Researcher: The target is the purine catabolism PurC-like domain-containing protein from Bacillales, perhaps one domain of it.
Target sequence: MLTIRDILQIKAIECIKLVAGSAGINHQISIVNIIENPDVFDWLASNELLLSTGYIFKDSEELQNRVIHELAENNCAGLCIKMKRYFDRIPQNMIDLANKYGLPLLELPFEYTLSKVIAIINEKTNADYDALNRRSLDLHNALFKIPLEGGGIS
Starting binder: SNFSYLLRYDKDANVIGAEGEAEELLPSVPEIVLDAVDNEPDRGRPDVASLNFKGERLFYTVHVMPAEDGDKVVIIALFPEDGDFLEAVKQ

Modeller: Every structure and every binding outcome here is computed by a model, not measured at the bench.

Researcher: Trial 1 takes the starting binder as the current lead. Could you give me your best estimate of whether R8N + V48I + V73I + E81G strengthens, weakens or preserves binding to the target?

Modeller: Preserves it, by this estimate. Predicted binding is about level, so the start remains the current lead and no replacement is carried forward. On the binder's first strand, R8 lies against the target's G152, and N8 loses that contact. In the loop before strand 3, V48 packs against the target's Y129 and L132 and its backbone hydrogen-bonds to N122. I48 keeps the packing, adds N133 and S136, and loses the backbone bond. Binder positions 73 and 81 touch nothing either way. Isoleucine is as greasy as valine, which probably helps the swap pass quietly.

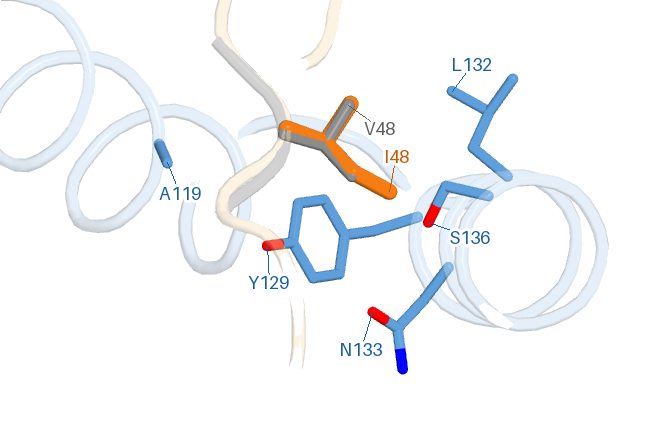
Close-up of V48I with the target's A119, Y129, L132, N133 and S136; the old side chain is gray, the new one orange and the target blue. The close-ups each come from a single predicted structure, whose polar contacts are dashed; the text counts only contacts that most of the models share.

Researcher: Trial 2, on the same lead. Quick sanity check on R8I + S28Y + D38E: gain, loss, or wash?

Modeller: Loss, and a large one in the prediction; the lead stands. Yet the contacts look respectable. I8 packs on the target's G152 and I153. On the binder's helix 1, S28 offers a backbone hydrogen bond to the target's N37, while Y28 packs on N37 and hydrogen-bonds to D39. E38 keeps D38's salt bridge with the target's R85 and its packing on F110, and adds a salt bridge with K82. The visible cost is on strand 3, where S50 loses its backbone pairing with the target's I34. That seems too little to explain so big a drop, and the trial can't say which replacement is responsible.

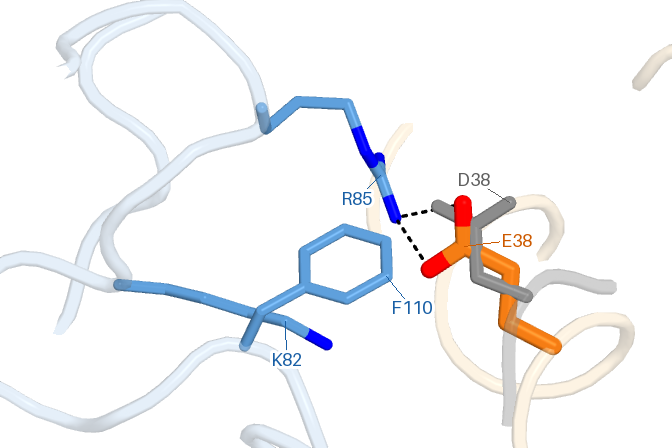
Close-up of D38E with the target's K82, R85 and F110.

Researcher: Trial 3. Could you possibly give me your verdict on L51M + D82E + F85M: a help, a hindrance, or neither for binding the target?

Modeller: A hindrance, the model predicts, and a clear one; the start stays in front. L51 sits on strand 3, where its backbone hydrogen-bonds to the target's N33; M51 is left with only a marginal contact there. Its neighbor S50 also loses hydrogen bonds to the target's N33 and I34. On helix 2, M85 gains packing on the target's R135, which F85 lacks, while position 82 touches nothing in either version. The likely reason is that one new contact doesn't repay the polar bonds lost along strand 3.

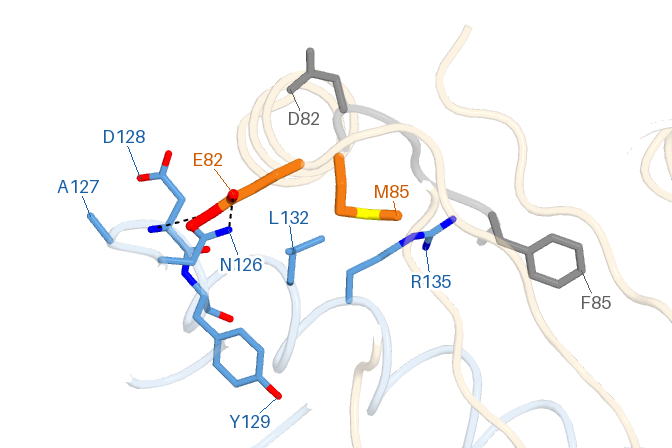
Close-up of D82E and F85M, the old binder laid onto the new pose, with the target's N126, A127, D128, Y129, L132 and R135.

Researcher: Trial 4, still from the start. Say what I16A + E31A + L34W + D82E does to the interaction with the target.

Modeller: It loosens the interaction severely, by prediction, and the lead is unchanged. E31, on helix 1, is a busy residue: it hydrogen-bonds to the target's T53 and Y86, packs on E36, T53, Y55 and Y86, and its backbone bonds to E36. L34 contributes a backbone bond to the target's R85. I16 and D82 have no steady contact. With the four replacements the model no longer settles on a trustworthy placement, so there are no new contacts to read. Alanine has no polar group to replace E31's, a plausible cause, though L34W may share the blame.

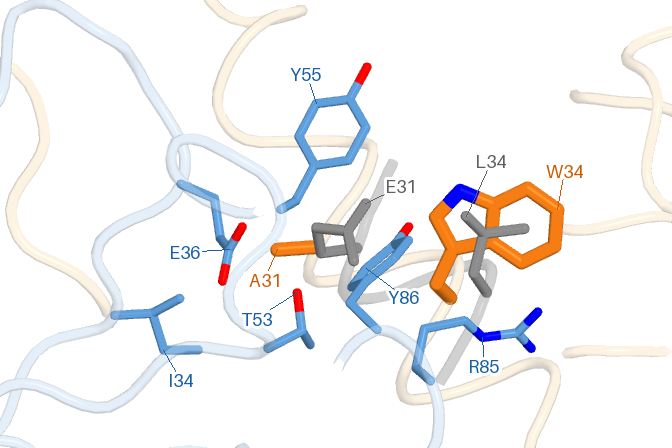
Close-up of E31A and L34W with the target's I34, E36, T53, Y55, R85 and Y86.

Researcher: Trial 5 brings S28Y and D38E back in different company. Could you give me your best estimate of whether S28Y + I32L + D38E + G44E strengthens, weakens or preserves binding to the target?

Modeller: Strengthens, by this estimate, and plainly. All four replacements are carried forward in a new current lead. Y28 packs on the target's N37 and D39 and hydrogen-bonds to D39. I32 packs on the target's I34 and E36; L32 keeps I34 and reaches L114. E38 again bridges K82 as well as R85, and the binder's E31 and D35 now pair with R85 too. E44, in a loop, makes only marginal contact, as G44 does. More acid facing two basic target residues is a reasonable explanation, but S28Y and D38E also appear in trial 2's loss, so the combination matters.

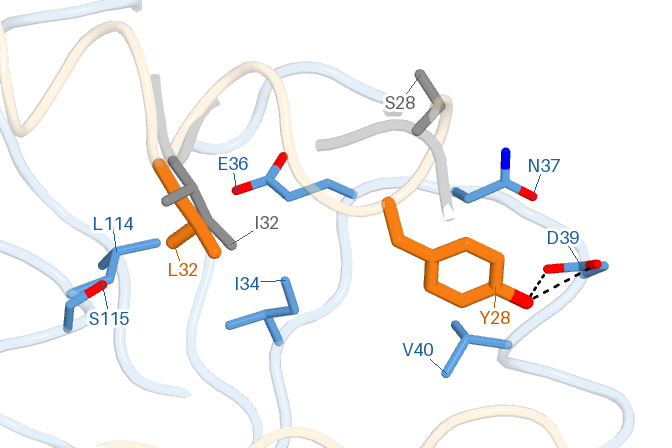
Close-up of S28Y and I32L with the target's I34, E36, N37, D39, V40, L114 and S115.

Researcher: Trial 6, on the new lead. Quick sanity check on H63D + M65A + I75V: gain, loss, or wash?

Modeller: Wash, as modelled; trial 5's design remains the lead. These three sit on strands 4 and 5. H63 packs on the target's H140 and L143, and D63 on H140 and F144. M65 covers L143 and F144, but A65 has only a marginal contact with L148. I75 packs on L143, and V75 on F144 instead. The whole pose shifts, and the binder's A77 picks up F144. Probably this greasy patch of the target can be covered in more than one way, so trimming the side chains costs little overall.

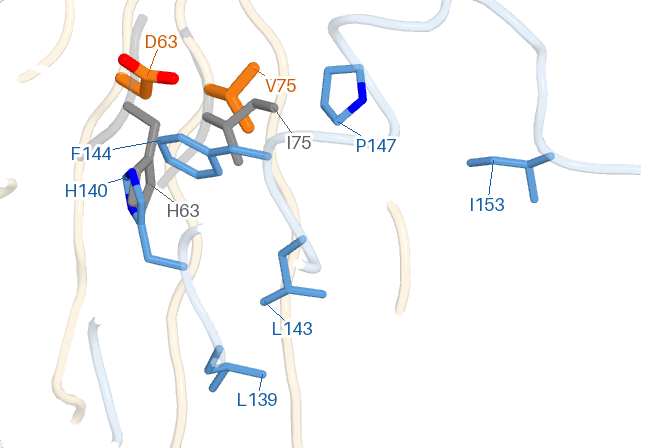
Close-up of H63D and I75V with the target's L139, H140, L143, F144, P147 and I153.

Researcher: Trial 7. Could you possibly give me your verdict on L6I + A49M + V62H + E68W: a help, a hindrance, or neither for binding the target?

Modeller: A hindrance, and a large one in the prediction, so the lead holds. A49, on strand 3, packs on the target's S115 and I118. L6, on strand 1, packs on L143. V62 and E68, both on strand 4, have only marginal contacts. After the replacements the model finds no placement it trusts, so the new contacts can't be compared. Methionine is much larger than alanine and may crowd the spot beside S115 and I118, but nothing here separates it from the other three.

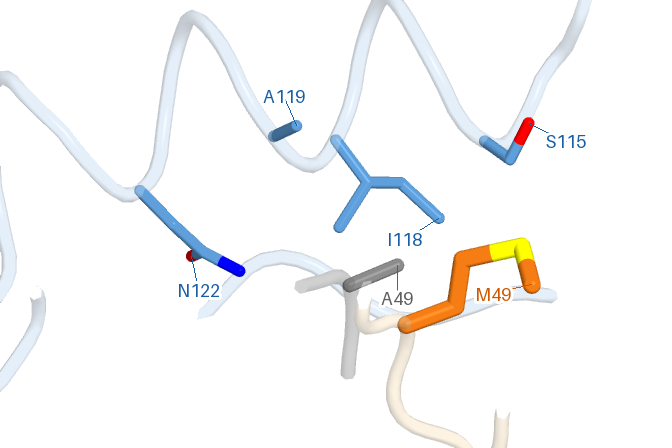
Close-up of A49M with the target's S115, I118, A119 and N122.

Researcher: Trial 8 returns to position 8. Say what R8I + V15A + I16L does to the interaction with the target.

Modeller: It tightens the interaction, by a plain margin in the prediction, and all three replacements are carried forward in a new current lead. The contacts don't show why. In this pose R8 has only a marginal contact with the target's G152, and I8 has no steady one. Positions 15 and 16, in a loop and on strand 2, touch no target residue before or after. The binder's M65 even loses its packing on the target's F144. Any benefit may come from within the binder itself, but that is a guess.

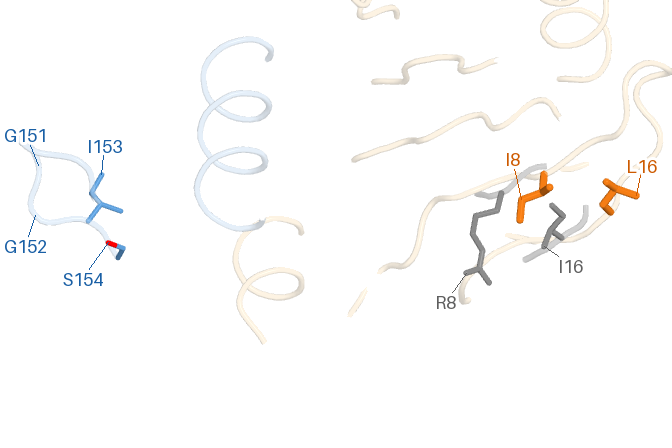
Close-up of R8I and I16L with the target's G151, G152, I153 and S154.

Researcher: Trial 9, on that lead. Could you give me your best estimate of whether L34K + F53Y + F79Y strengthens, weakens or preserves binding to the target?

Modeller: Preserves it, by this estimate; trial 8's design stays the lead. On helix 1, L34 is only marginally in contact with the target's R85 and Y86, whereas K34 packs on R85 and hydrogen-bonds to Y86. On strand 3, F53 and Y53 both pack on the target's W43. On strand 5, F79 packs on L132 and R135, and Y79 on R135 and L139. Against those gains, the binder's E31 and L32 lose backbone bonds to the target's E36. Tyrosine is still aromatic, which probably explains why positions 53 and 79 accept it.

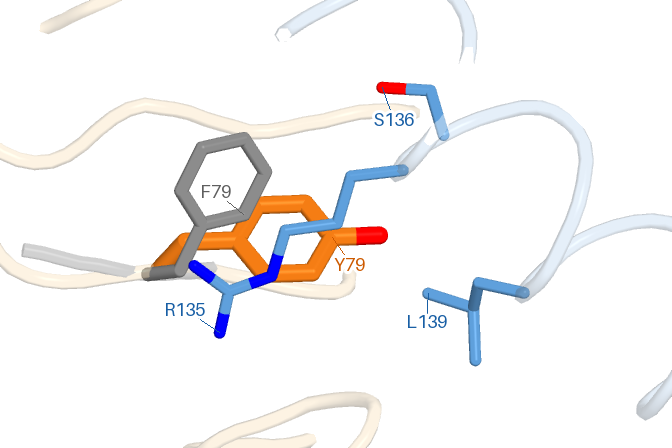
Close-up of F79Y, the old binder laid onto the new pose, with the target's R135, S136 and L139.

Researcher: Trial 10. Quick sanity check on Y28N + L34K + F53L: gain, loss, or wash?

Modeller: Loss, and a heavy one in the prediction; no change of lead. Y28 packs on the target's N37, D39 and W43 and hydrogen-bonds to D39, while F53 packs on W43 from strand 3. The changed binder gets no reliable placement, so its contacts are unknown. L34K is also in trial 9, which holds level, so suspicion leans toward the other two. Both remove an aromatic ring from beside W43, a likely cost, though the trial doesn't separate them.

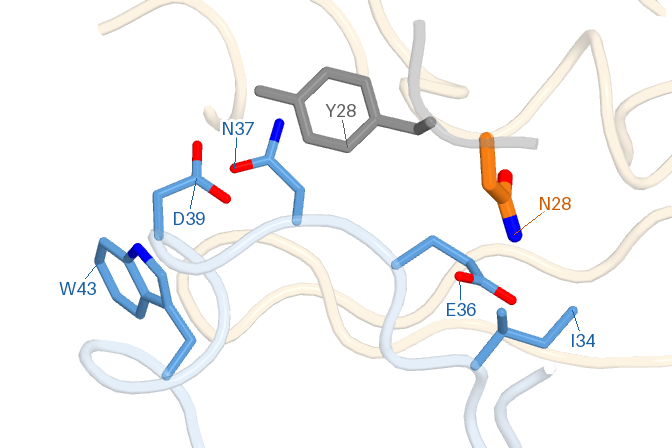
Close-up of Y28N with the target's I34, E36, N37, D39 and W43.

Researcher: Trial 11. Could you possibly give me your verdict on P27R + E38D + G55K + V89T: a help, a hindrance, or neither for binding the target?

Modeller: Neither, really, in the model's view; the lead stays put. D38 keeps the salt bridge with the target's R85 and the packing on F110 but gives up the one with K82. At the start of helix 1, R27 forms a salt bridge with the target's D39, where P27 has only a marginal contact with N37. In a loop, K55 packs on W43, which G55 barely reaches. Position 89 makes no contact. The new charge pair at D39 may offset the one lost at K82.

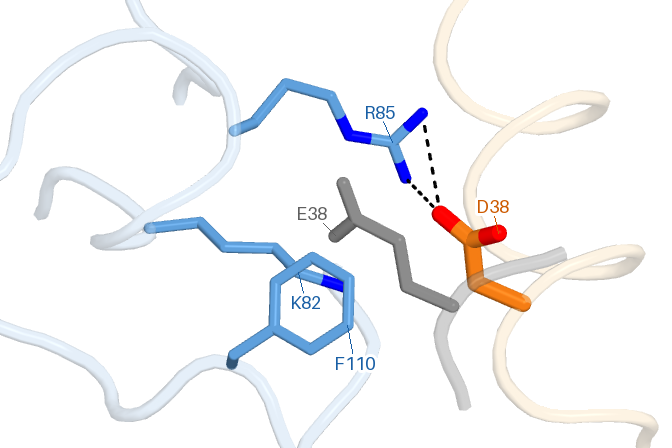
Close-up of E38D with the target's K82, R85 and F110.

Researcher: Trial 12 keeps the ring at position 28 but drops its hydroxyl. Say what Y28F + K72H + E81P + F85L does to the interaction with the target.

Modeller: It loosens the interaction, by a large predicted margin, and the lead stands. F28 packs on the target's N37 and V40, but loses the hydrogen bond to D39 and the packing on D39 and W43. P81 gains only marginal contacts, and positions 72 and 85 have none. The binder's E31 and L32 lose backbone bonds to the target's E36, but they do so in trial 9 as well, at no net cost. The missing hydroxyl is therefore a fair suspect, though not an isolated one.

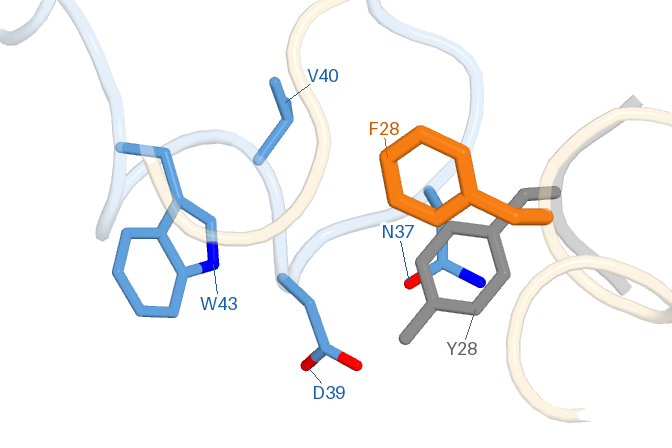
Close-up of Y28F with the target's N37, D39, V40 and W43.

Researcher: Trial 13. Could you give me your best estimate of whether L32I + D35E + D47F strengthens, weakens or preserves binding to the target?

Modeller: Weakens, by this estimate, and badly; the lead is unchanged. I32 loses L32's packing on the target's L114 and its backbone bond to E36. E35 keeps D35's salt bridges with K82 and R85. In the loop before strand 3, D47 forms a salt bridge with the target's K116 and packs on K116 and A119; F47 packs on I34, S115 and I118 instead. The pose shifts as well. An uncharged phenylalanine can't pair with K116, which may be part of the cost.

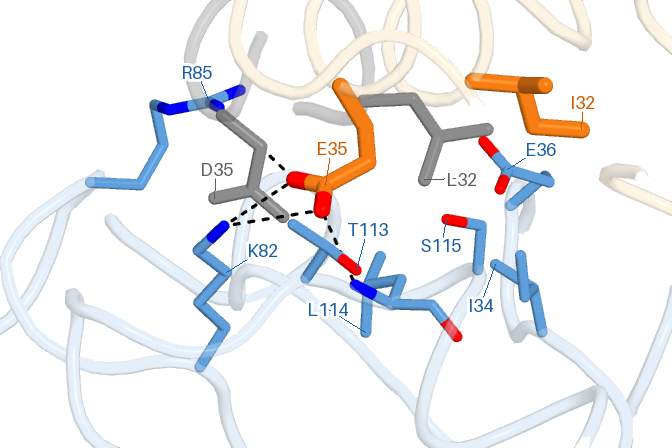
Close-up of D35E and L32I with the target's I34, E36, K82, R85, T113, L114 and S115.

Researcher: Trial 14. Quick sanity check on E38A + D47N + E81D: gain, loss, or wash?

Modeller: Loss, again a large one by prediction, so the lead remains. A38 has no steady contact, so the salt bridges to the target's K82 and R85 and the packing on F110 all go. N47 packs on S115 and A119 but has no salt bridge with K116. Position 81 touches nothing. Y28 also loses its contacts with the target's D39 and W43. Removing two negative charges that face basic target residues is the likeliest reason, with the shares unknown.

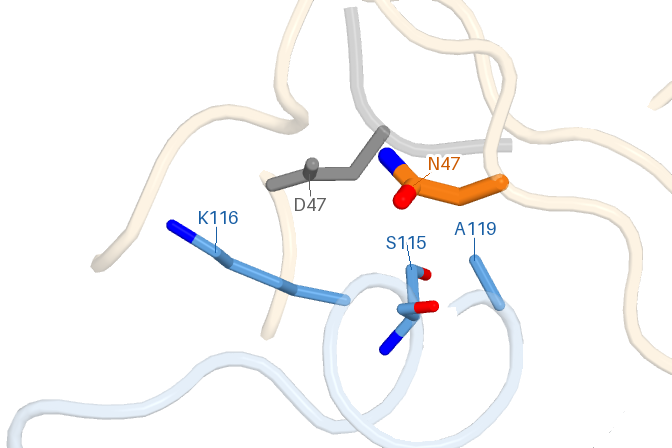
Close-up of D47N with the target's S115, K116 and A119.

Researcher: Trial 15. Could you possibly give me your verdict on E31Q + L32M + F79E + E81L: a help, a hindrance, or neither for binding the target?

Modeller: A hindrance, with a large predicted drop; the lead holds. Q31 keeps the hydrogen bonds to the target's T53 and Y86 but loses both the salt bridge and the backbone bond to R85. M32 keeps L32's contacts and adds packing on E36. E79 trades packing on L132 for a salt bridge with R135. Position 81 has no contact. Glutamine is neutral, so it can't replace E31's charge opposite R85; that probably hurts, but F79E may too.

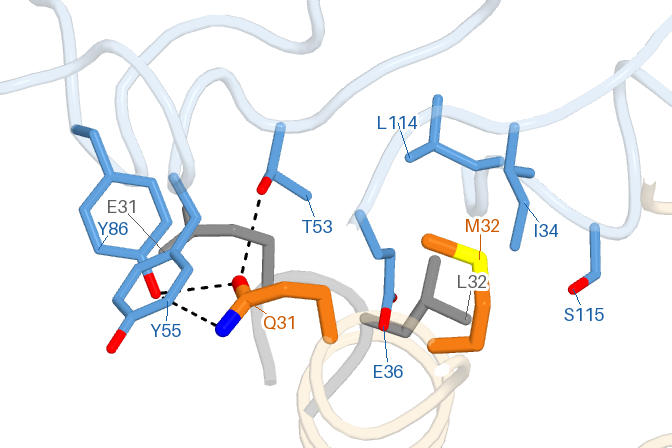
Close-up of E31Q and L32M with the target's I34, E36, T53, Y55, Y86, L114 and S115.

Researcher: Trial 16. Say what V48L + R57E + F85H does to the interaction with the target.

Modeller: Nothing notable; the interaction holds at about the same predicted strength, and the lead is kept. V48 packs on the target's L132, and L48 adds Y129 and N133. On strand 4, E57 keeps R57's packing on I31 but loses the hydrogen bond to the backbone of S30. Position 85 has no contact. The larger greasy side chain at 48 may make up for the bond lost at 57.

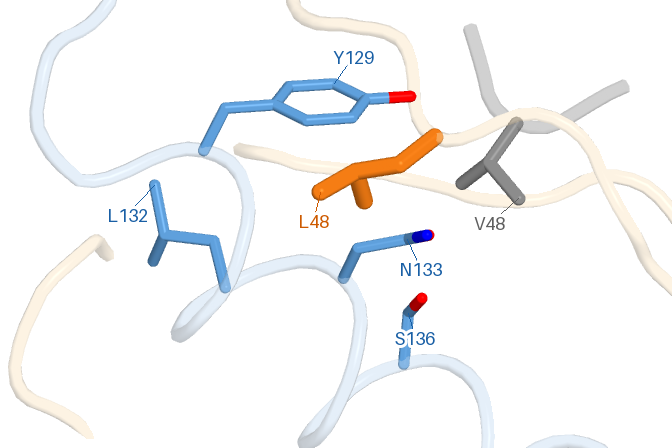
Close-up of V48L with the target's Y129, L132, N133 and S136.

Researcher: Which design ends up best overall?

Modeller: Trial 8's. It carries S28Y + I32L + D38E + G44E from trial 5 and R8I + V15A + I16L from trial 8, and its predicted binding is far better than the start's.
Final binder: SNFSYLLIYDKDANALGAEGEAEELLPYVPELVLDAVENEPDRERPDVASLNFKGERLFYTVHVMPAEDGDKVVIIALFPEDGDFLEAVKQ

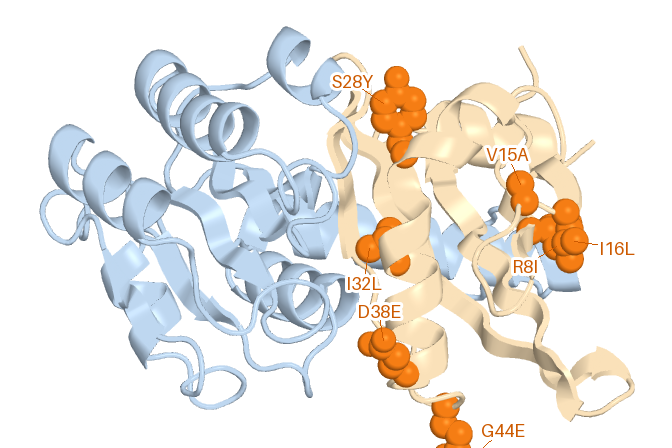
The whole final complex, target pale blue and binder pale orange, with the side chains that differ from the start as orange spheres.

Researcher: So what does this target want from a binder?

Modeller: The predictions favor an acidic helix 1 facing the target's K82 and R85. E31 looks most demanding: alanine and glutamine there both fall in heavy losses. Position 38 accepts aspartate or glutamate, while alanine appears in a loss. D35 is best left alone, since its one replacement is inconclusive. At 47, an acid suits K116; phenylalanine and asparagine both sit in losing trials.

Position 28 favors tyrosine, which offers a ring near W43 and a hydrogen bond to D39, although S28Y itself appears in one loss and one gain. Position 53 wants an aromatic, and 79 accepts phenylalanine or tyrosine. Position 48 takes valine, isoleucine or leucine. Leucine is the safer choice at 32 and 51, and a small residue at 49.

What to avoid, then, is stripping charge from helix 1 or position 47, or bulk at 49. Most of these replacements came in groups, so each lesson is a lean, not a proof. Trial 8 adds a caution: residues that never touch the target can still coincide with a predicted gain.